Mutating a nanobody against the Holliday junction resolvase RecU

The target is RecU from Entomoplasmatales: MIPLKNKGMFLETILNITNKKYNDENICLVNKIPTNFKILSNEFSDKRTFVFDQNYNCDYIGVYKGEYIEFEAKETSKKYFDFNLIRNNQNEKMQKVNNYGGLSFLIIYFSEFETYFLADYISVKQWVFNNKKRVPYEWFTKFAYEIFLSSDLKLDYLKGINNILKK

The starting nanobody, numbered sequentially along its chain, is: QVQLQESGGGLVQAGGSLRLSCAASGNTDSILAMGWYRQAPGKEREFVAAILNDGRTRYADSVKGRFTISRDNAKNTVYLQMNSLKPEDTAVYYCASMNLGYWGQGTQVTVSS

Here is the predicted structure of the unmutated complex.
């Protein structure tokens, strides 16, 4: 196993490669929303805070089979996913996506187990509301869809989406 | 704006070794993963090996234990060390920037029995 010193880059790199493969194969279009940040001292302007609002969207947005999709991708070295890692504005956006008939989900990489899951966002949020912010690995094994990384760095997350759409 | 140039191909006897090189130039800071692919006559191009910028590597099952991918970041060069070569390894080998979709021109590897 490669050391985890660049944890956020690993899953992002895989998804970048995966999303390019999906587009090249004419299957779907998924783009990563660029992070726009200015980390400024609180010197002066509320207007600088509103430029930060360009990070309101989830990390990834796209269209697959006529469905609007939006998702967050997170890595963890823990035996749980901390729901607090999803920012409040991202939570608001994913709820709105679901309310308007789109599909919002999470892709979680558990590096200790070397496993990837696609989880319906509303299902995770409901569990957190009824239980706690730390969603255990065992919850994902029972209620999320396990997805797999091929040797050529394609993460088959569309299989997880298809599972959700069959409902 | 990335250019990829493979080198190091050639003729080698079965059981032998060969090292391929792939030099990248241009906007190399945008490369997140480099890969080697190969295409034998009459076959589809197939994945061989990949290396990510964080140093992680991936291999096709057919080459695990025999091939090693590595990177020299200072030279922007990726290597494929191929050991215990078999006639079925005969192909044109291509280097690719996997996140950008740029390809080299290919280098021929021929393994004689």
């Amino acid at each position: 196993m490669i050391p985890l010193k660049n944890k956020g880059m690993f899953l992002e790199t895989i998804l970048n490669i995966t999303n390019k493969k999906y587009n090249d194969e004419n299957i779907c279009l998924v783009n990563k929303i660029p992070t726009n940040f200015k980390i400024l001292s609180n010197e002066f302007s509320d207007k600088r805070t509103f430029v930060f609002d360009q990070n309101y969207n989830c990390d990834y947005i796209g269209v697959y089979k006529g469905e609007y999709i939006e998702f967050e991708a997170k890595e963890t070295s823990k035996k749980y996913f901390d729901f607090n890692l999803i920012r409040n504005n991202q939570n608001e956006k994913m709820q709105k996506v679901n309310n308007y008939g789109g599909l919002s989900f999470l892709i979680i990489y558990f590096s200790e187990f070397e496993t990837y899951f696609l989880a319906d966002y509303i299902s995770v949020k409901q569990w957190v509301f009824n239980n706690k912010k730390r969603v255990p690995y065992e919850w994902f094994t029972k209620f999320a869809y396990e997805i797999f990384l091929s040797s050529d760095l394609k993460l088959d997350y569309l299989k997880g989406i298809n599972n959700i759409l069959k409902k | 704006q990335v250019q990829l140039q493979e080198s190091g191909g050639g003729l080698v006897q079965a059981g032998g070794s060969l090292r391929l090189s792939c030099a990248a130039s241009g906007n190399t800071d945008s490369i997140l993963a480099m890969g080697w692919y190969r295409q034998a006559p009459g076959k589809e191009r197939e994945f061989v090996a990949a290396i990510l910028n964080d140093g992680r590597t991936r291999y096709a099952d057919s080459v695990k234990g025999r091939f090693t991918i590595s990177r020299d970041n200072a030279k922007n060069t990726v290597y494929l060390q191929m050991n215990s070569l078999k006639p079925e390894d005969t192909a044109v080998y291509y280097c690719a920037s996997m996140n950008l979709g740029y390809w080299g021109q290919g280098t021929q590897v021929t393994v004689s029995s």

All structures and binding effects described here are computed, not measured.

The first variant is R58A, in CDR2, where the arginine rests against target L149, S151 and L153. Predicted affinity holds about level, and the starting design remains the parent. The nanobody docks differently, however, with A58 against target L29, so the tie says little about alanine at the original site.

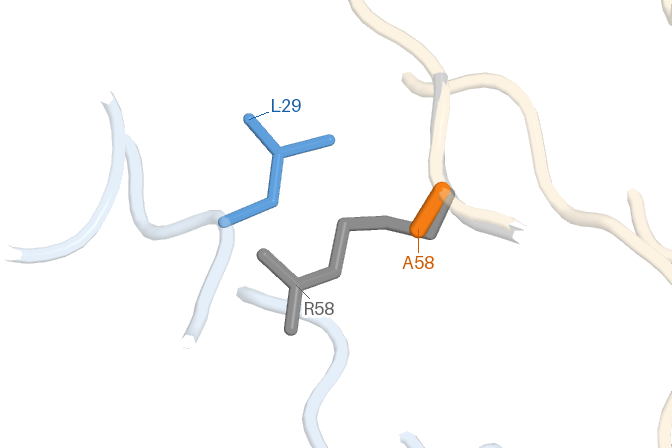
R58A near target L29, with the old binder laid onto the new pose, the old side chain gray, the new one orange and target residues blue. Each close-up shows one of several predicted models, with close polar atoms joined by dashes; the discussion ignores those that don't recur across predictions.

N99M replaces a CDR3 asparagine that only grazes target N16, I17 and K20. Predicted affinity falls sharply, and the variant cannot be placed reliably on the target. A long, nonpolar side chain may be a poor match for this partly polar stretch of helix.

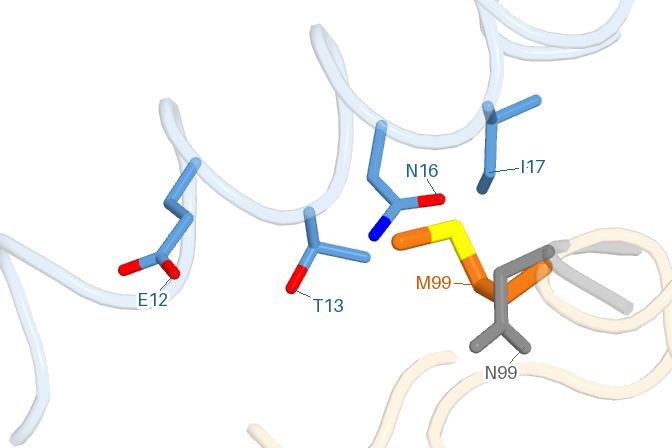
N99M laid onto the earlier pose, with target E12, T13, N16 and I17.

In CDR1, L32H changes a leucine that lies against target T13. Predicted affinity falls, and no dependable binding mode emerges. The rigid imidazole ring may be awkward to fit against the helix.

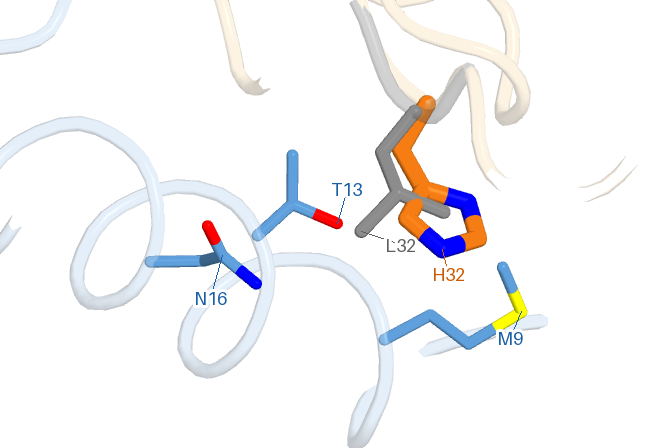
L32H laid onto the earlier pose, with target M9, T13 and N16.

N99D revisits the asparagine that brushes target N16, I17 and K20. Predicted affinity rises, and this variant becomes the parent. Aspartate makes the same light contacts with nearly the same shape. Its negative charge plausibly complements target K20, although no salt bridge appears.

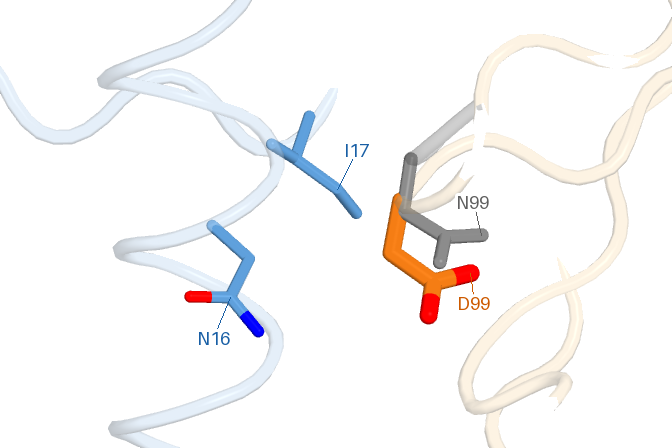
N99D with target N16 and I17.

L52F alters a CDR2 leucine nestled against target F10, T13 and L153. The result is a steep fall in predicted affinity, with no trustworthy pose. Leucine probably fits this largely hydrophobic patch too closely to leave room for a ring.

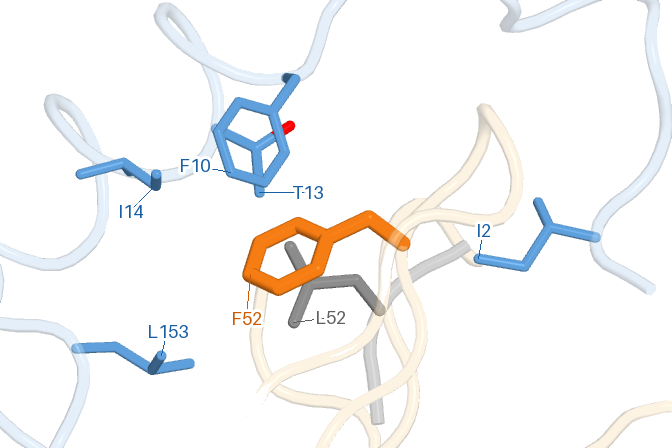
L52F with target I2, F10, T13, I14 and L153.

D99Q exchanges the aspartate lightly touching target N16, I17 and K20. Predicted affinity falls a long way, and the docking becomes uncertain. Glutamine, like methionine, is longer than asparagine or aspartate, which suggests that length matters here as well as charge.

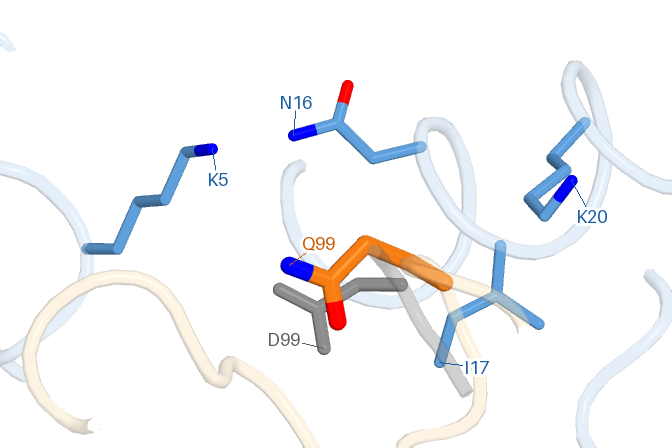
D99Q with target K5, N16, I17 and K20.

Next comes L32N, at a leucine that in this parent contacts target M9 and T13. Predicted affinity rises, so L32N joins N99D in the parent. N32 keeps the T13 contact and lets go of M9, while binder R56 gains a hydrogen bond to target Y109. A compact polar group may suit the threonine better than either leucine or the larger histidine.

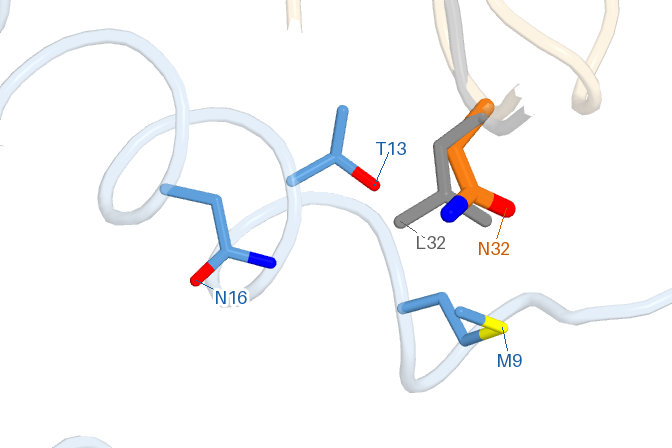
L32N with target M9, T13 and N16.

G101Y adds a side chain to a CDR3 glycine that just reaches target K20. Down goes predicted affinity, by a wide margin, and the complex has no reliable arrangement. The ring may crowd the interface, or the loop may need glycine's flexibility.

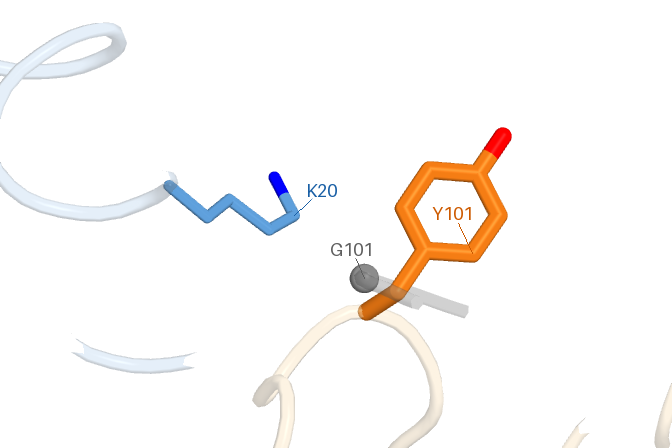
G101Y with target K20.

L52F is now made in the L32N/N99D parent, where the leucine contacts target F10 and L153. Predicted affinity again falls sharply. This time there is a pose, with F52 against target F10, T13 and I14 but away from L153. Binder F47 picks up L153, binder D99 reaches T13, and binder R56 trades its hydrogen bond to target Y109 for a salt bridge with target E75. The ring seems to force a rearrangement that the new contacts do not pay for.

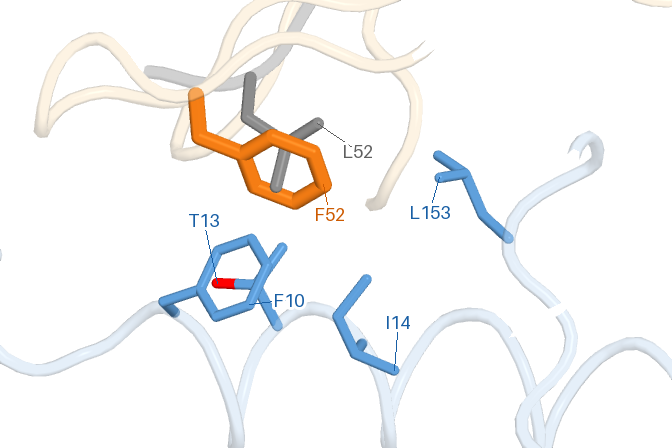
L52F with target F10, T13, I14 and L153.

A33V enlarges a CDR1 alanine in glancing contact with target T13 and I17. This variant's predicted affinity falls. Valine presses more fully on both residues, but binder M98 loses its contacts with target I17 and L153. The added bulk apparently displaces a more useful side chain.

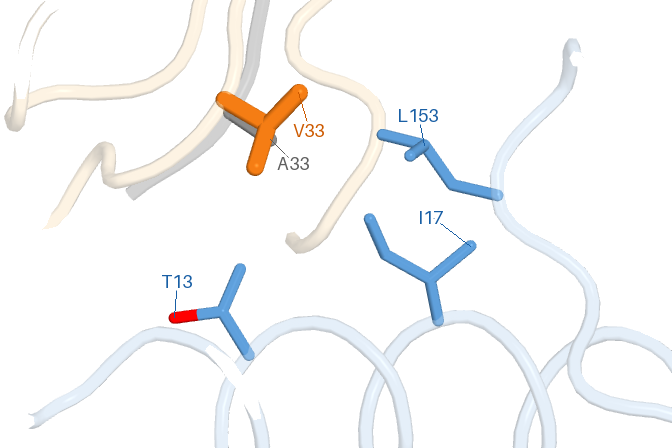
A33V with target T13, I17 and L153.

L52P puts proline in place of the leucine touching target F10 and L153. A large fall in predicted affinity follows, and the placement is unreliable. Proline has less reach and constrains the backbone, and either could spoil the fit.

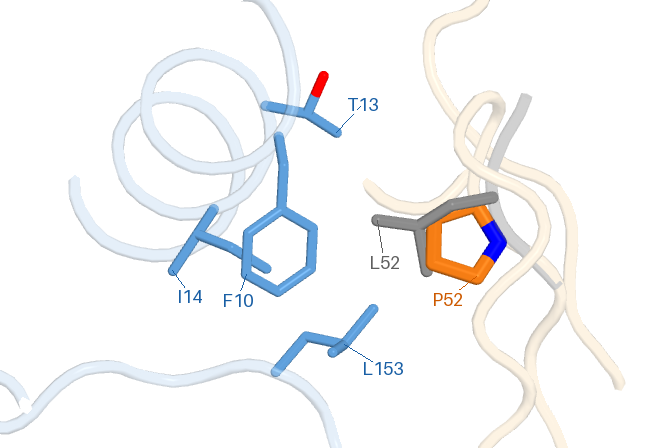
L52P laid onto the earlier pose, with target F10, T13, I14 and L153.

Further along CDR2, D54V replaces an aspartate that skims target I2 and F10. Predicted affinity falls steeply, even though valine sits against F10. The contacts do not explain this, though aspartate often favors turn conformations that a beta-branched residue adopts poorly.

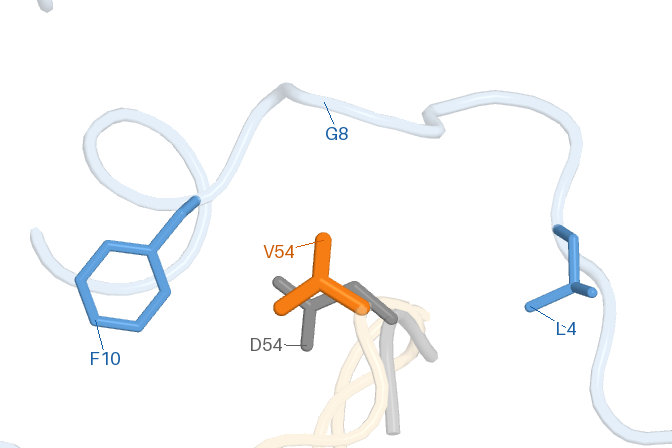
D54V with target L4, G8 and F10.

A33I returns to the alanine that brushes target T13 and I17. Predicted affinity falls heavily, and no convincing pose is found. Since valine costs something and the larger isoleucine costs more, space here is probably tight.

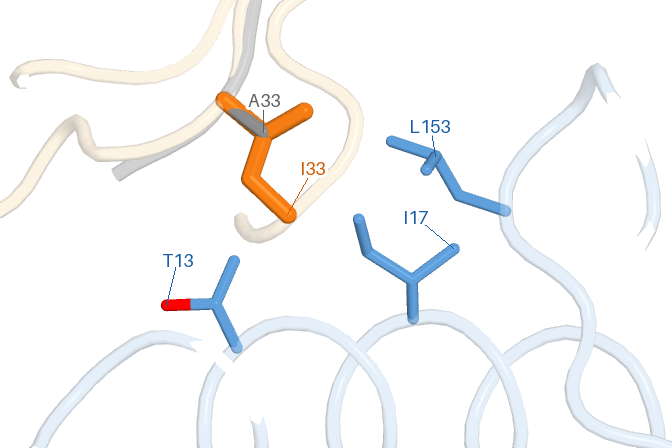
A33I laid onto the earlier pose, with target T13, I17 and L153.

I51L swaps a CDR2 isoleucine that has no consistent contact with the target. Predicted affinity is essentially unchanged, and the parent keeps isoleucine. Leucine makes no lasting contact either, so this conservative exchange likely leaves the binding surface alone.

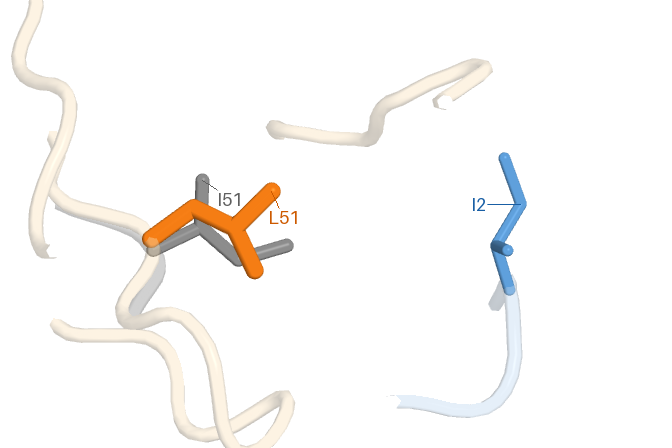
I51L with target I2.

M98W changes the CDR3 methionine that lies across target I17 and L153. Here predicted affinity falls far below the parent's, and the binding mode is uncertain. A slender, flexible methionine can presumably settle between these residues where a broad indole cannot.

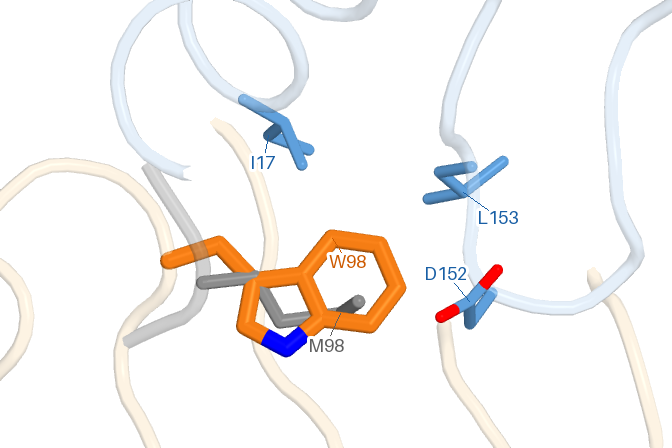
M98W laid onto the earlier pose, with target I17, D152 and L153.

R58S shortens the arginine that contacts target L149, S151 and L153 and, in this parent, hydrogen bonds to the backbone of target S150. Predicted affinity rises, making L32N/R58S/N99D the parent. Serine hydrogen bonds to the backbone of target S151, and binder A50 now meets target L153, although binder R56 loses its bond to target Y109. The small side chain probably lets the target loop sit closer while offering a hydroxyl that alanine lacks.

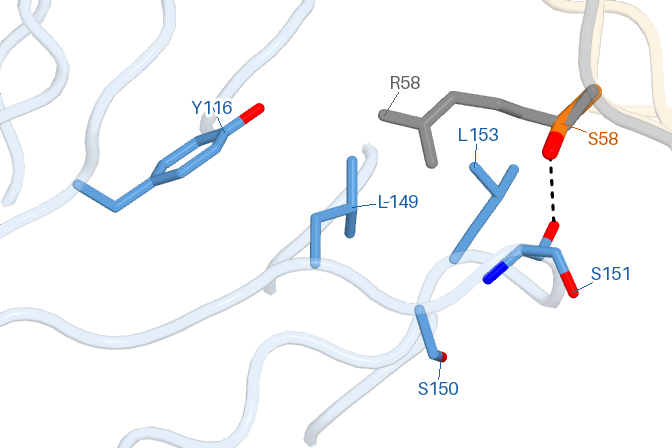
R58S with target Y116, L149, S150, S151 and L153.

G101L revisits the glycine at the edge of target K20. Predicted affinity falls. Leucine finds no stable partner, although binder S58 gains contact with target S151 and binder M98 with target D152. As with tyrosine, the loss of glycine's small size or backbone freedom may be responsible.

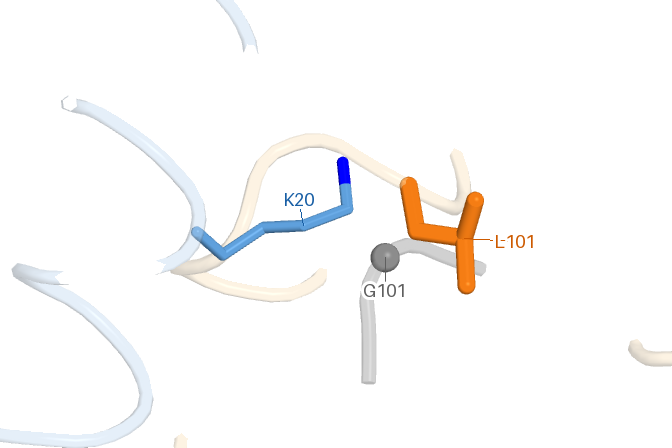
G101L with target K20.

R56F replaces a CDR2 arginine resting on target F10. There is no real change in predicted affinity, and the parent keeps arginine. Phenylalanine touches both F10 and target L153, but binder L52 loses L153, so the gain and loss may cancel.

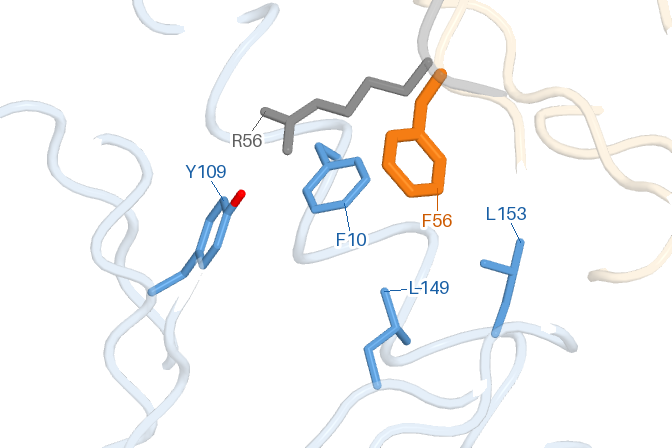
R56F with target F10, Y109, L149 and L153.

The best design overall is L32N/R58S/N99D, with a confidently modelled interface and predicted affinity far above that of the start: QVQLQESGGGLVQAGGSLRLSCAASGNTDSINAMGWYRQAPGKEREFVAAILNDGRTSYADSVKGRFTISRDNAKNTVYLQMNSLKPEDTAVYYCASMDLGYWGQGTQVTVSS

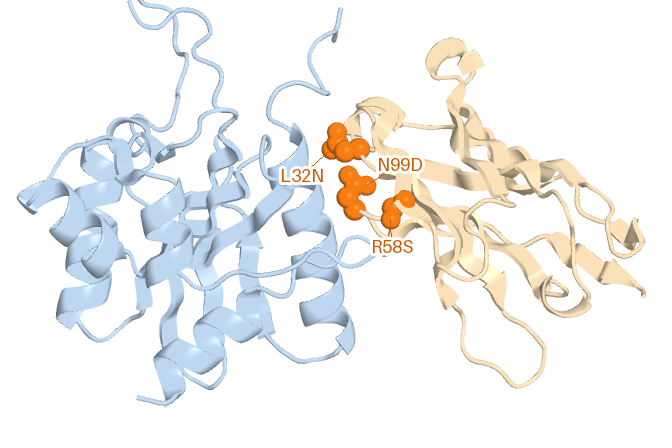
The final complex, with the target pale blue, the binder pale orange and side chains that differ from the start as orange spheres.

For this target, the predictions favor a binder that covers the helix face bearing F10, T13 and I17 together with the loop from S151 to L153. Binder L52 and M98 supply the hydrophobic core, the first against target F10, T13 and L153 and the second against I17 and L153. Both appear to need medium-sized, nonaromatic side chains. Binder A50 adds contact with target L153, and framework F47 lies against target S151 and D152. At binder position 56, arginine and phenylalanine cover target F10 about equally well.

Around that core, the predictions favor short polar side chains on the binder: N32 against target T13, D54 beside target N6, S58 bonded to the backbone of target S151, and D99 near target K20. They disfavor rings at binder positions 32, 52 and 98, valine at 54, longer neutral residues at 99, and added bulk at A33 or G101. Larger hydrophobic side chains can add contacts here and still lower predicted affinity, so it is worth checking what each one displaces.